User: The target is a diguanylate cyclase from Thiodiazotropha, possibly just one domain of it.

Target sequence: MEQAIHQANRTNTAFTLIIMDVDHFKKINDELGHEIGDQVLMQLGIFLKGFLRSSDKIFRIGGEEFLILLYNTDEASSIDIAEEIRKGIEDLSLIPDRTVTVSIGVAGLSSVRDWKQWMNVCDKSLYEAKNLGRNRVVACEG

Starting minibinder: QAFEELIEYIKDKGYTIIDDDIFDADDDFAVVLFKDEKGNLYLAILLYDEDTGTYVVSSVKIR

Computed backbone of the complex, before any changes:
Amino acid sequence: MEQAIHQANRTNTAFTLIIMDVDHFKKINDELGHEIGDQVLMQLGIFLKGFLRSSDKIFRIGGEEFLILLYNTDEASSIDIAEEIRKGIEDLSLIPDRTVTVSIGVAGLSSVRDWKQWMNVCDKSLYEAKNLGRNRVVACEG
Amino acid sequence: QAFEELIEYIKDKGYTIIDDDIFDADDDFAVVLFKDEKGNLYLAILLYDEDTGTYVVSSVKIR
Repeated sequence: MEQAIHQANRTNTAFTLIIMDVDHFKKINDELGHEIGDQVLMQLGIFLKGFLRSSDKIFRIGGEEFLILLYNTDEASSIDIAEEIRKGIEDLSLIPDRTVTVSIGVAGLSSVRDWKQWMNVCDKSLYEAKNLGRNRVVACEG
Repeated sequence: QAFEELIEYIKDKGYTIIDDDIFDADDDFAVVLFKDEKGNLYLAILLYDEDTGTYVVSSVKIR
């Protein structure tokens, strides 16, 4: 009885991890220069910060990768949010006469005790988004 | 307070904090992005566990 309540409490807080990668970012830098590439990344950070709630966390974790942690948000809702982000970025016209897109991997946390696999599933999802043709959201099953 | 102790612990180990975000409206949740001395990137999540009345820290290597 207390064990069931304890486990229910641990699974009541929903977290979802999102990893976003800018499609063909090396090509942007190679063709337009690193200053333009840096401006694209800065504008993406501003867009994400303005789109998400204060309880959600956004980190830049690589040259062109962003990590987003959605607080108290299940995977299904997070897929919808990620799709809104993807579409919003596609529509931003960050570079004149060039569409910038992103590939997104989504992984909901199934339990607190499985934190080590959480990142691996999200990475797999991002990898599949790129392999399927980029400019899309994928959520693989763990 | 528990978040500040986590930050000091990380700094005392010689790790580099990249980004931290204290959610002032709710002390039950905090996130830290940091690098260890080898350059591995980690995300640490601090959660208040109502069942134990204590804070729990979970970390995951991300890059």

How does this design sit on the target?

Reply: The 63-residue binder, which has a helix and four strands, finds no convincing placement. All structures and binding outcomes here are computer predictions, not measurements.

User: What is the expected effect of the binder mutations F23L/I45V?

Reply: They are expected to diminish binding. Both shrink hydrophobic side chains, in strands 1 and 3. With no reliable pose before or after, contacts cannot explain it. The starting design remains the parent.

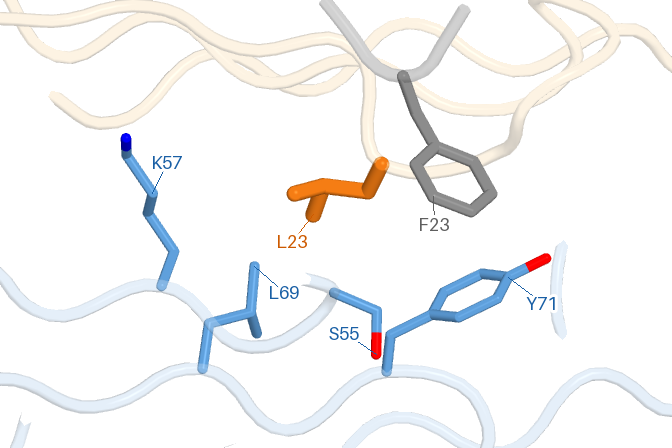
F23L near target S55, K57, L69 and Y71, with the old binder overlaid on the new pose, the old side chain gray, the new one orange and target residues blue. Each close-up shows one of several predicted models, with close polar atoms joined by dashes; the description keeps to bonds found in a majority of the models.

User: Tighter or looser binding after L47F/S58Q/V60I?

Reply: Tighter, by prediction, and this variant becomes the parent. A defined pose appears: F47 in strand 3 rests against target T11, F15 and W115, while in strand 4, Q58 meets W115 and I60 meets W115 and W118. Larger side chains plausibly cover this aromatic patch better, though the three share the credit.

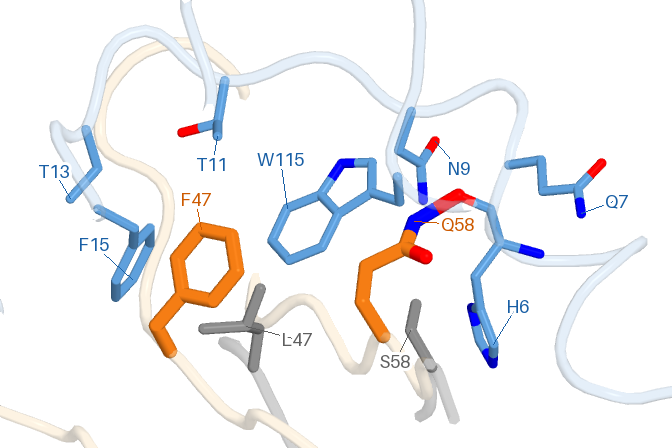
S58Q and L47F with target residues including T11, F15 and W115.

User: Should Y9W/F47E/R63I be avoided?

Reply: Yes, predicted binding drops and the pose becomes uncertain. F47E puts a charge where a ring met the aromatic patch, and R63I removes the strand 4 arginine that paired with target E65 and D123. Either could hurt. Y9, in the helix, had no lasting contact.

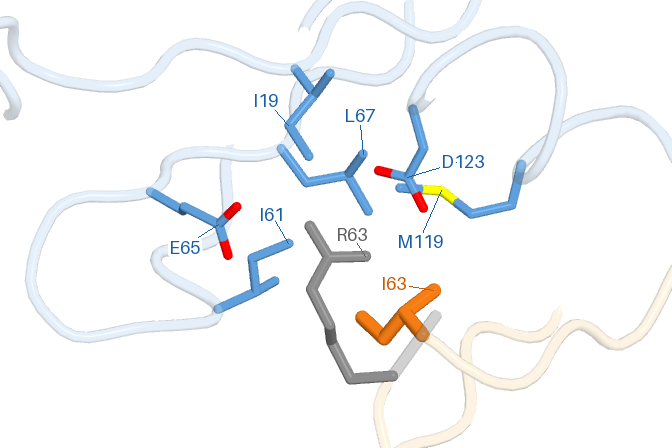
R63I overlaid on the earlier pose, near target E65, M119 and D123.

User: How does D19R/K61P change binding?

Reply: It erodes modelled binding, leaving no dependable pose. D19 in strand 1 lay against target F59, and K61 only grazed target M119. Reversing the charge may be costly, as may proline, which interrupts a strand's backbone hydrogen bonding.

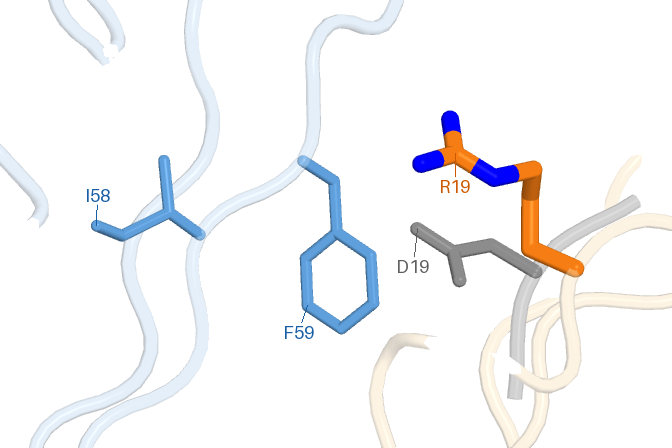
D19R beside target I58 and F59.

User: Should K13R/K61R go into affinity maturation?

Reply: It is optional; predicted binding seems unaffected, so the parent stays. The pose moves, but both mutations keep their positive charge and marginal roles: helix position 13 makes no consistent contact, and 61 still just brushes target M119.

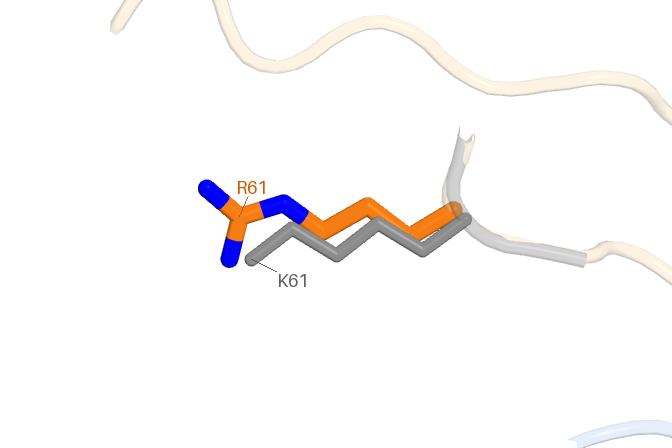
K61R, with no target residue near enough to draw.

User: Does D51F/I60E retain, exceed or fall short of the parent's binding?

Reply: It is predicted to fall short, with no settled pose. D51F removes a loop aspartate that hydrogen-bonded to target N12. I60E brings a carboxylate to the spot between target W115 and W118, where giving up water would probably be expensive.

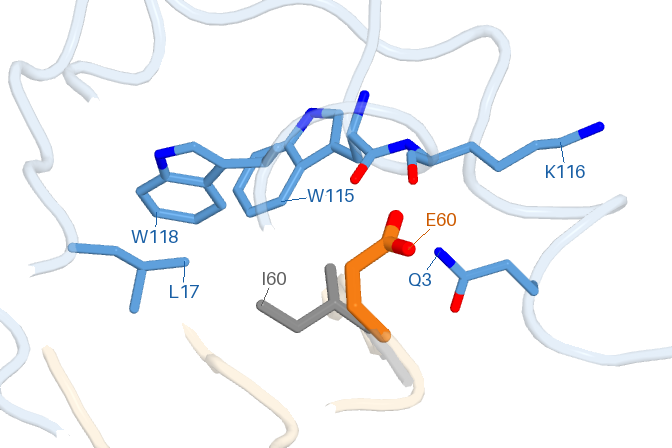
I60E overlaid on the earlier pose, near target L17, W115 and W118.

User: What effect is expected from F23E/I62M?

Reply: Weaker binding is expected, and the placement becomes unreliable. F23 leaned on target S55 and K57, and a glutamate brings no evident benefit despite that lysine. I62 in strand 4 nestled against target I61, L67 and M119; methionine is also hydrophobic but more flexible.

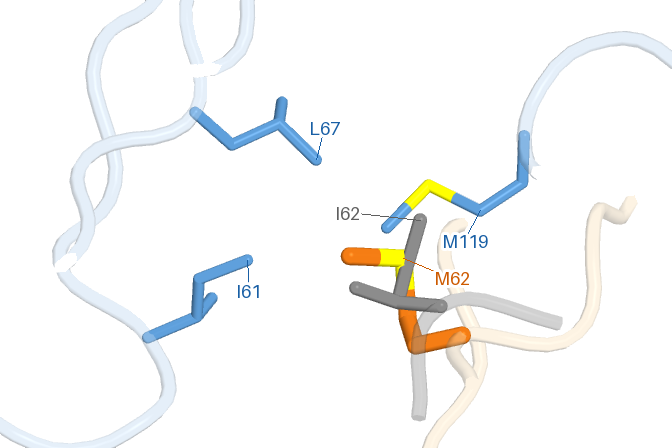
I62M beside target I61, L67 and M119.

User: Is binding tighter or looser with F23Q/F47S?

Reply: Much looser in the prediction, without a clear pose. Two binder rings give way to polar groups, one by target S55 and K57, the other by T11, F15 and W115. Losing nonpolar surface in both places is the likely cause.

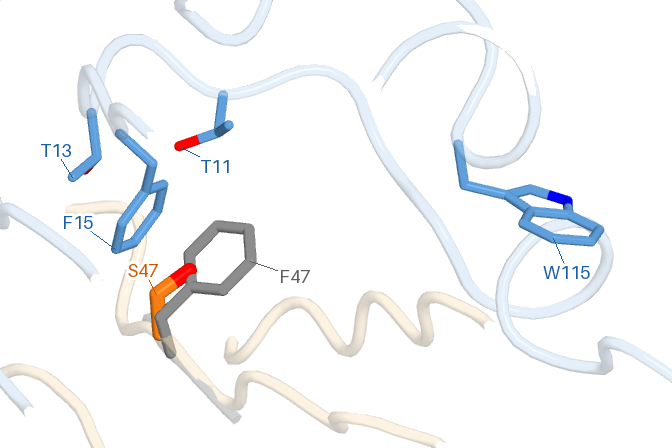
F47S near target T11, F15 and W115.

User: Is F23R/R63A one to avoid?

Reply: Yes, computed binding falls and no firm pose remains. F23R sets a positive charge near target K57, while alanine at 63 cannot form the salt bridges to target E65 and D123. Their separate costs are unknown.

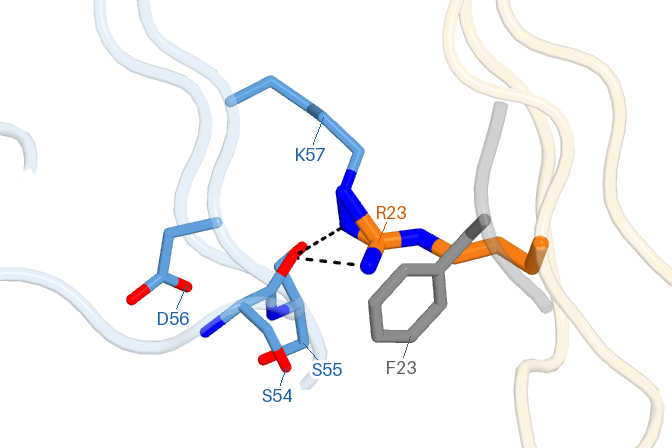
F23R near target S55, D56 and K57.

User: Briefly, what does F34H/I60Q do to binding?

Reply: It sharply erodes predicted binding, and the pose is no longer trustworthy. Glutamine, though uncharged, is still a polar replacement for the isoleucine on target W115 and W118. F34 in strand 2 had no regular target contact, but could matter to the binder's fold.

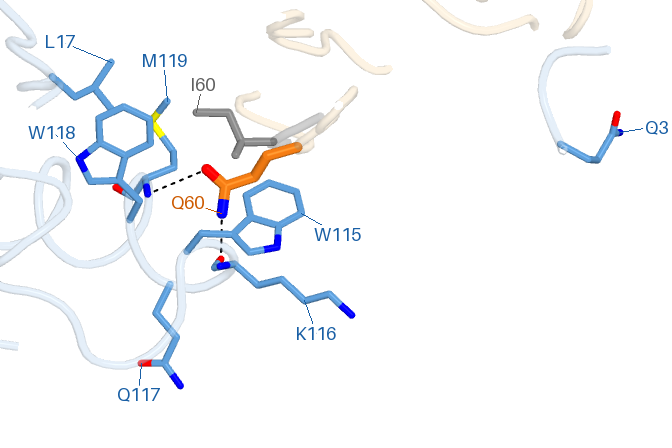
I60Q among target residues including L17, W115, W118 and M119.

User: Does F23L/F29V belong in affinity maturation?

Reply: Yes, it seems to boost predicted binding, and becomes the parent. The binder repositions: residue 23 leaves target S55 and K57 for Y71, and residue 29 in strand 2 keeps F15 and Y71 but releases K57 and L69. Binder V31 loses K57, F59 and L69, yet binder D19 gains a salt bridge to K57 and D24 a hydrogen bond to Y71.

Smaller side chains may let those polar partners meet. F23L was also in an unfavorable variant earlier, so its value may depend on its surroundings.

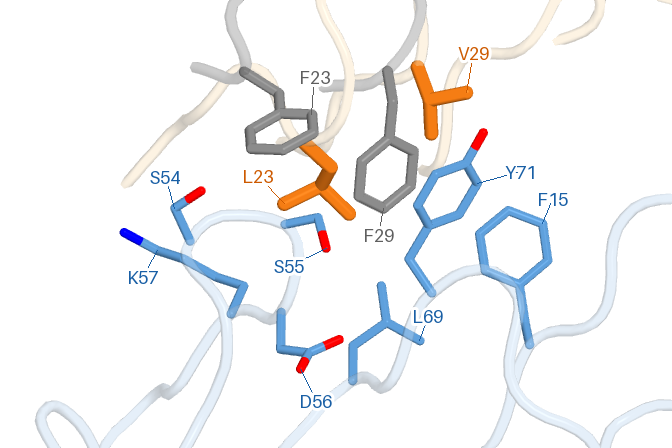
F29V and F23L near target F15, K57, L69 and Y71.

User: Does K35R/T54D match, exceed or trail the parent?

Reply: It exceeds the parent in predicted binding and takes its place. Neither position, in strands 2 and 4, contacts the target consistently before or after, so contacts leave the gain unexplained.

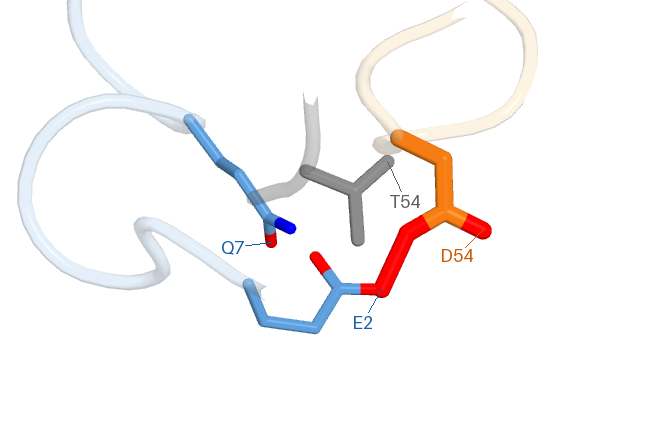
T54D with target E2 and Q7.

User: What should I expect from D20Y/V31A?

Reply: Enhanced binding is expected, making this the new parent. Position 20 in strand 1 only skims target K57 either way. In strand 2, V31 lay against target F59 in the outgoing parent, whereas A31 lightly touches F59 and L69. Binder L23 gains S55 and L69, and binder D21 gives up a salt bridge to K57. The extra room may let L23 settle in, though neither mutation is tested alone.

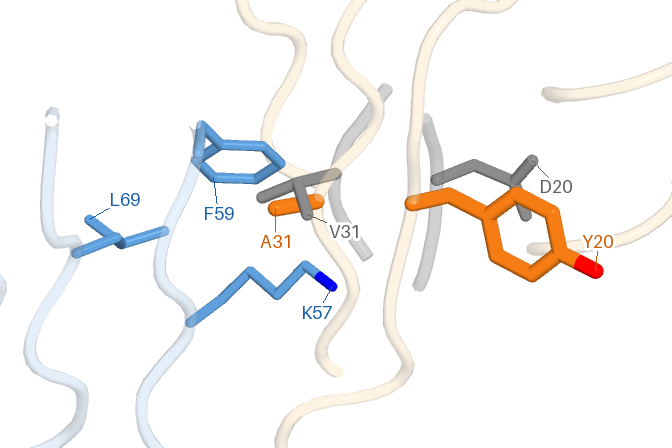
V31A and D20Y near target K57, F59 and L69.

User: Tighter or looser after L43V/F47Y?

Reply: Looser, as modelled. These strand 3 residues keep their target partners, F59 for 43 and F15 and W115 for 47, and binder A31 even presses closer to F59. The contacts show no clear cause; a shorter valine or an awkwardly placed tyrosine hydroxyl might be responsible.

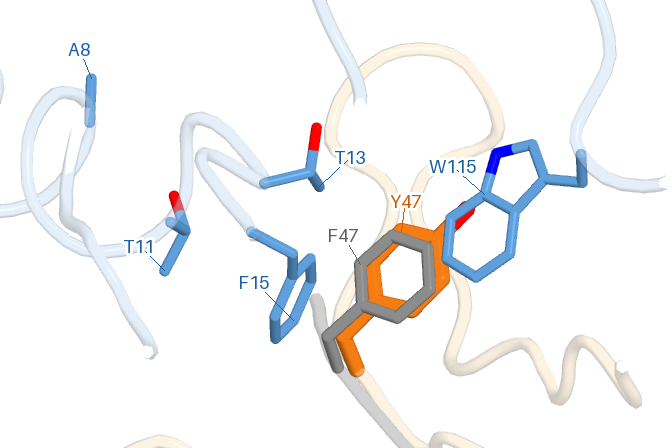
F47Y near target T11, F15 and W115.

User: Should I steer clear of D19E/L43F/V57L?

Reply: Yes, predicted binding drops steeply. F43 reaches beyond target F59 to L17, L67 and L69, and binder L57 newly grazes target M1. But E19 loses the K57 salt bridge, while binder L23, F47 and I60 lose S55, W115 and W118 respectively. New bonds from binder D21 to K57 and D27 to Y71 do not compensate. The bulky ring may prop the binder away from the tryptophans.

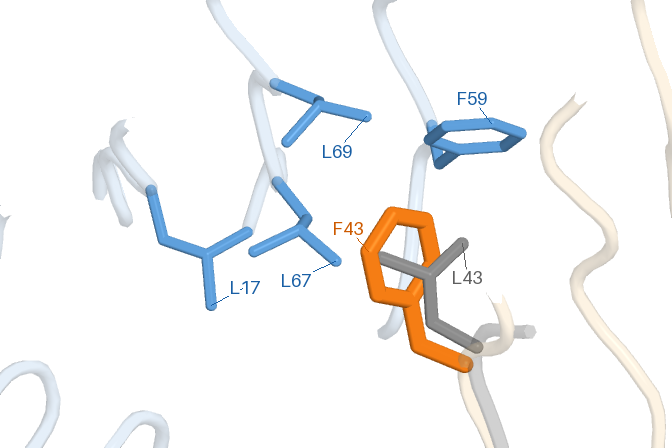
L43F beside target L17, F59, L67 and L69.

User: How does L23I/I45L alter binding?

Reply: It greatly erodes computed binding. I23 keeps target S55 and Y71 but trades L69 for K57. L45 keeps target F15, W115 and W118 but also loses L69, and K57's salt bridge passes from binder D19 to D21. These mutations only move a side-chain branch, suggesting that shape around L69 matters.

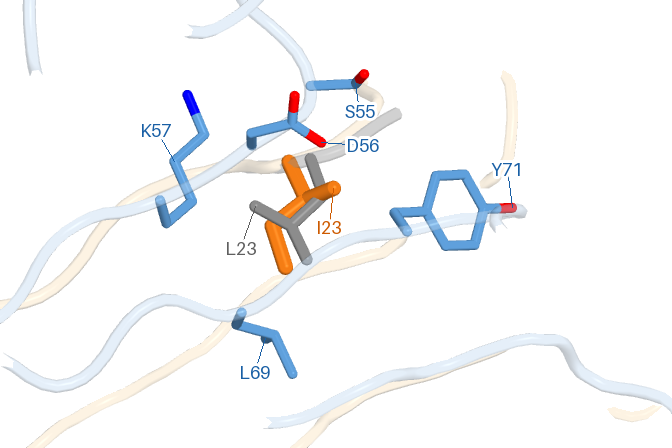
L23I near target S55, K57, L69 and Y71.

User: Should A2G/D21E go into affinity maturation?

Reply: No, it seems to undermine predicted binding severely. E21 adds a salt bridge to target K57, which D21 merely lay against, but binder L23 loses target S55. Position 2 has no stable contact, although glycine could loosen the helix. The contacts hardly account for so large a drop.

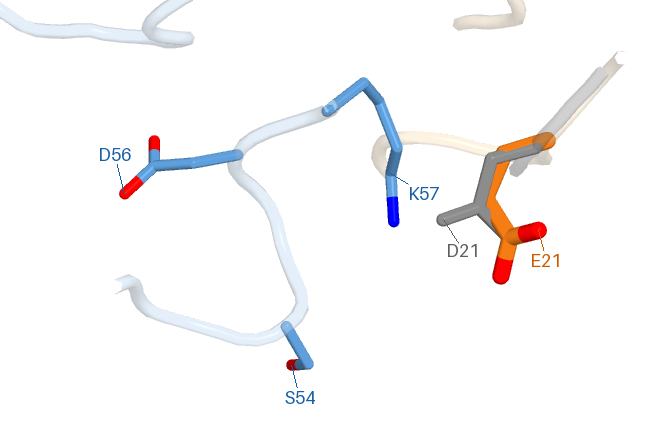
D21E near target S54, D56 and K57.

User: Which design is best overall?

Reply: The parent carrying D20Y/F23L/F29V/V31A/K35R/L47F/T54D/S58Q/V60I. It has a well-defined modelled interface and is predicted to bind far better than the start.

Final sequence: QAFEELIEYIKDKGYTIIDYDILDADDDVAAVLFRDEKGNLYLAILFYDEDTGDYVVQSIKIR

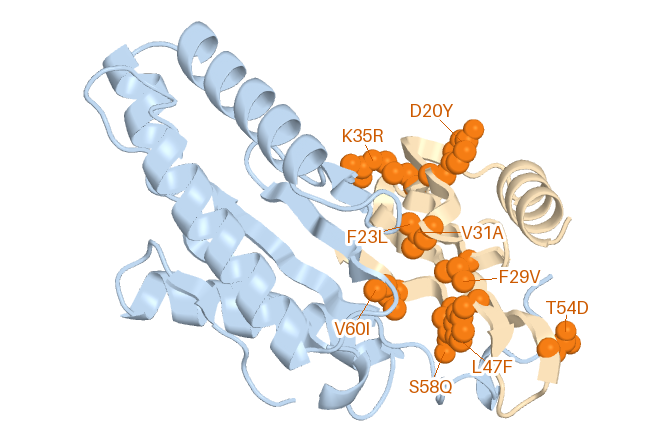
The final complex, with the target pale blue, the binder pale orange and side chains that differ from the start as orange spheres.

User: What does this target want from a binder?

Reply: The predictions favor a sheet of well-fitted hydrophobic side chains. Binder I45, F47 and I60, flanked by Q58, cover the target's aromatic patch of F15, W115 and W118. Binder L33 and L43 meet target F59, L41 meets I61, and I62 meets I61, L67 and M119. Near target L69 and Y71, modest sizes are favored: L23, V29 and A31.

Polar anchors complete the interface: binder D19 with target K57, D24 with Y71, and R63 with E65 and D123.

The predictions argue against polar or charged residues at binder positions 23, 47 and 60, losing R63 or D19, resizing L43, and swapping leucine and isoleucine at 23 and 45. Extra contacts are no guarantee, as the salt bridge from position 21 shows. Since mutations always come in groups here, each single-position preference remains an inference.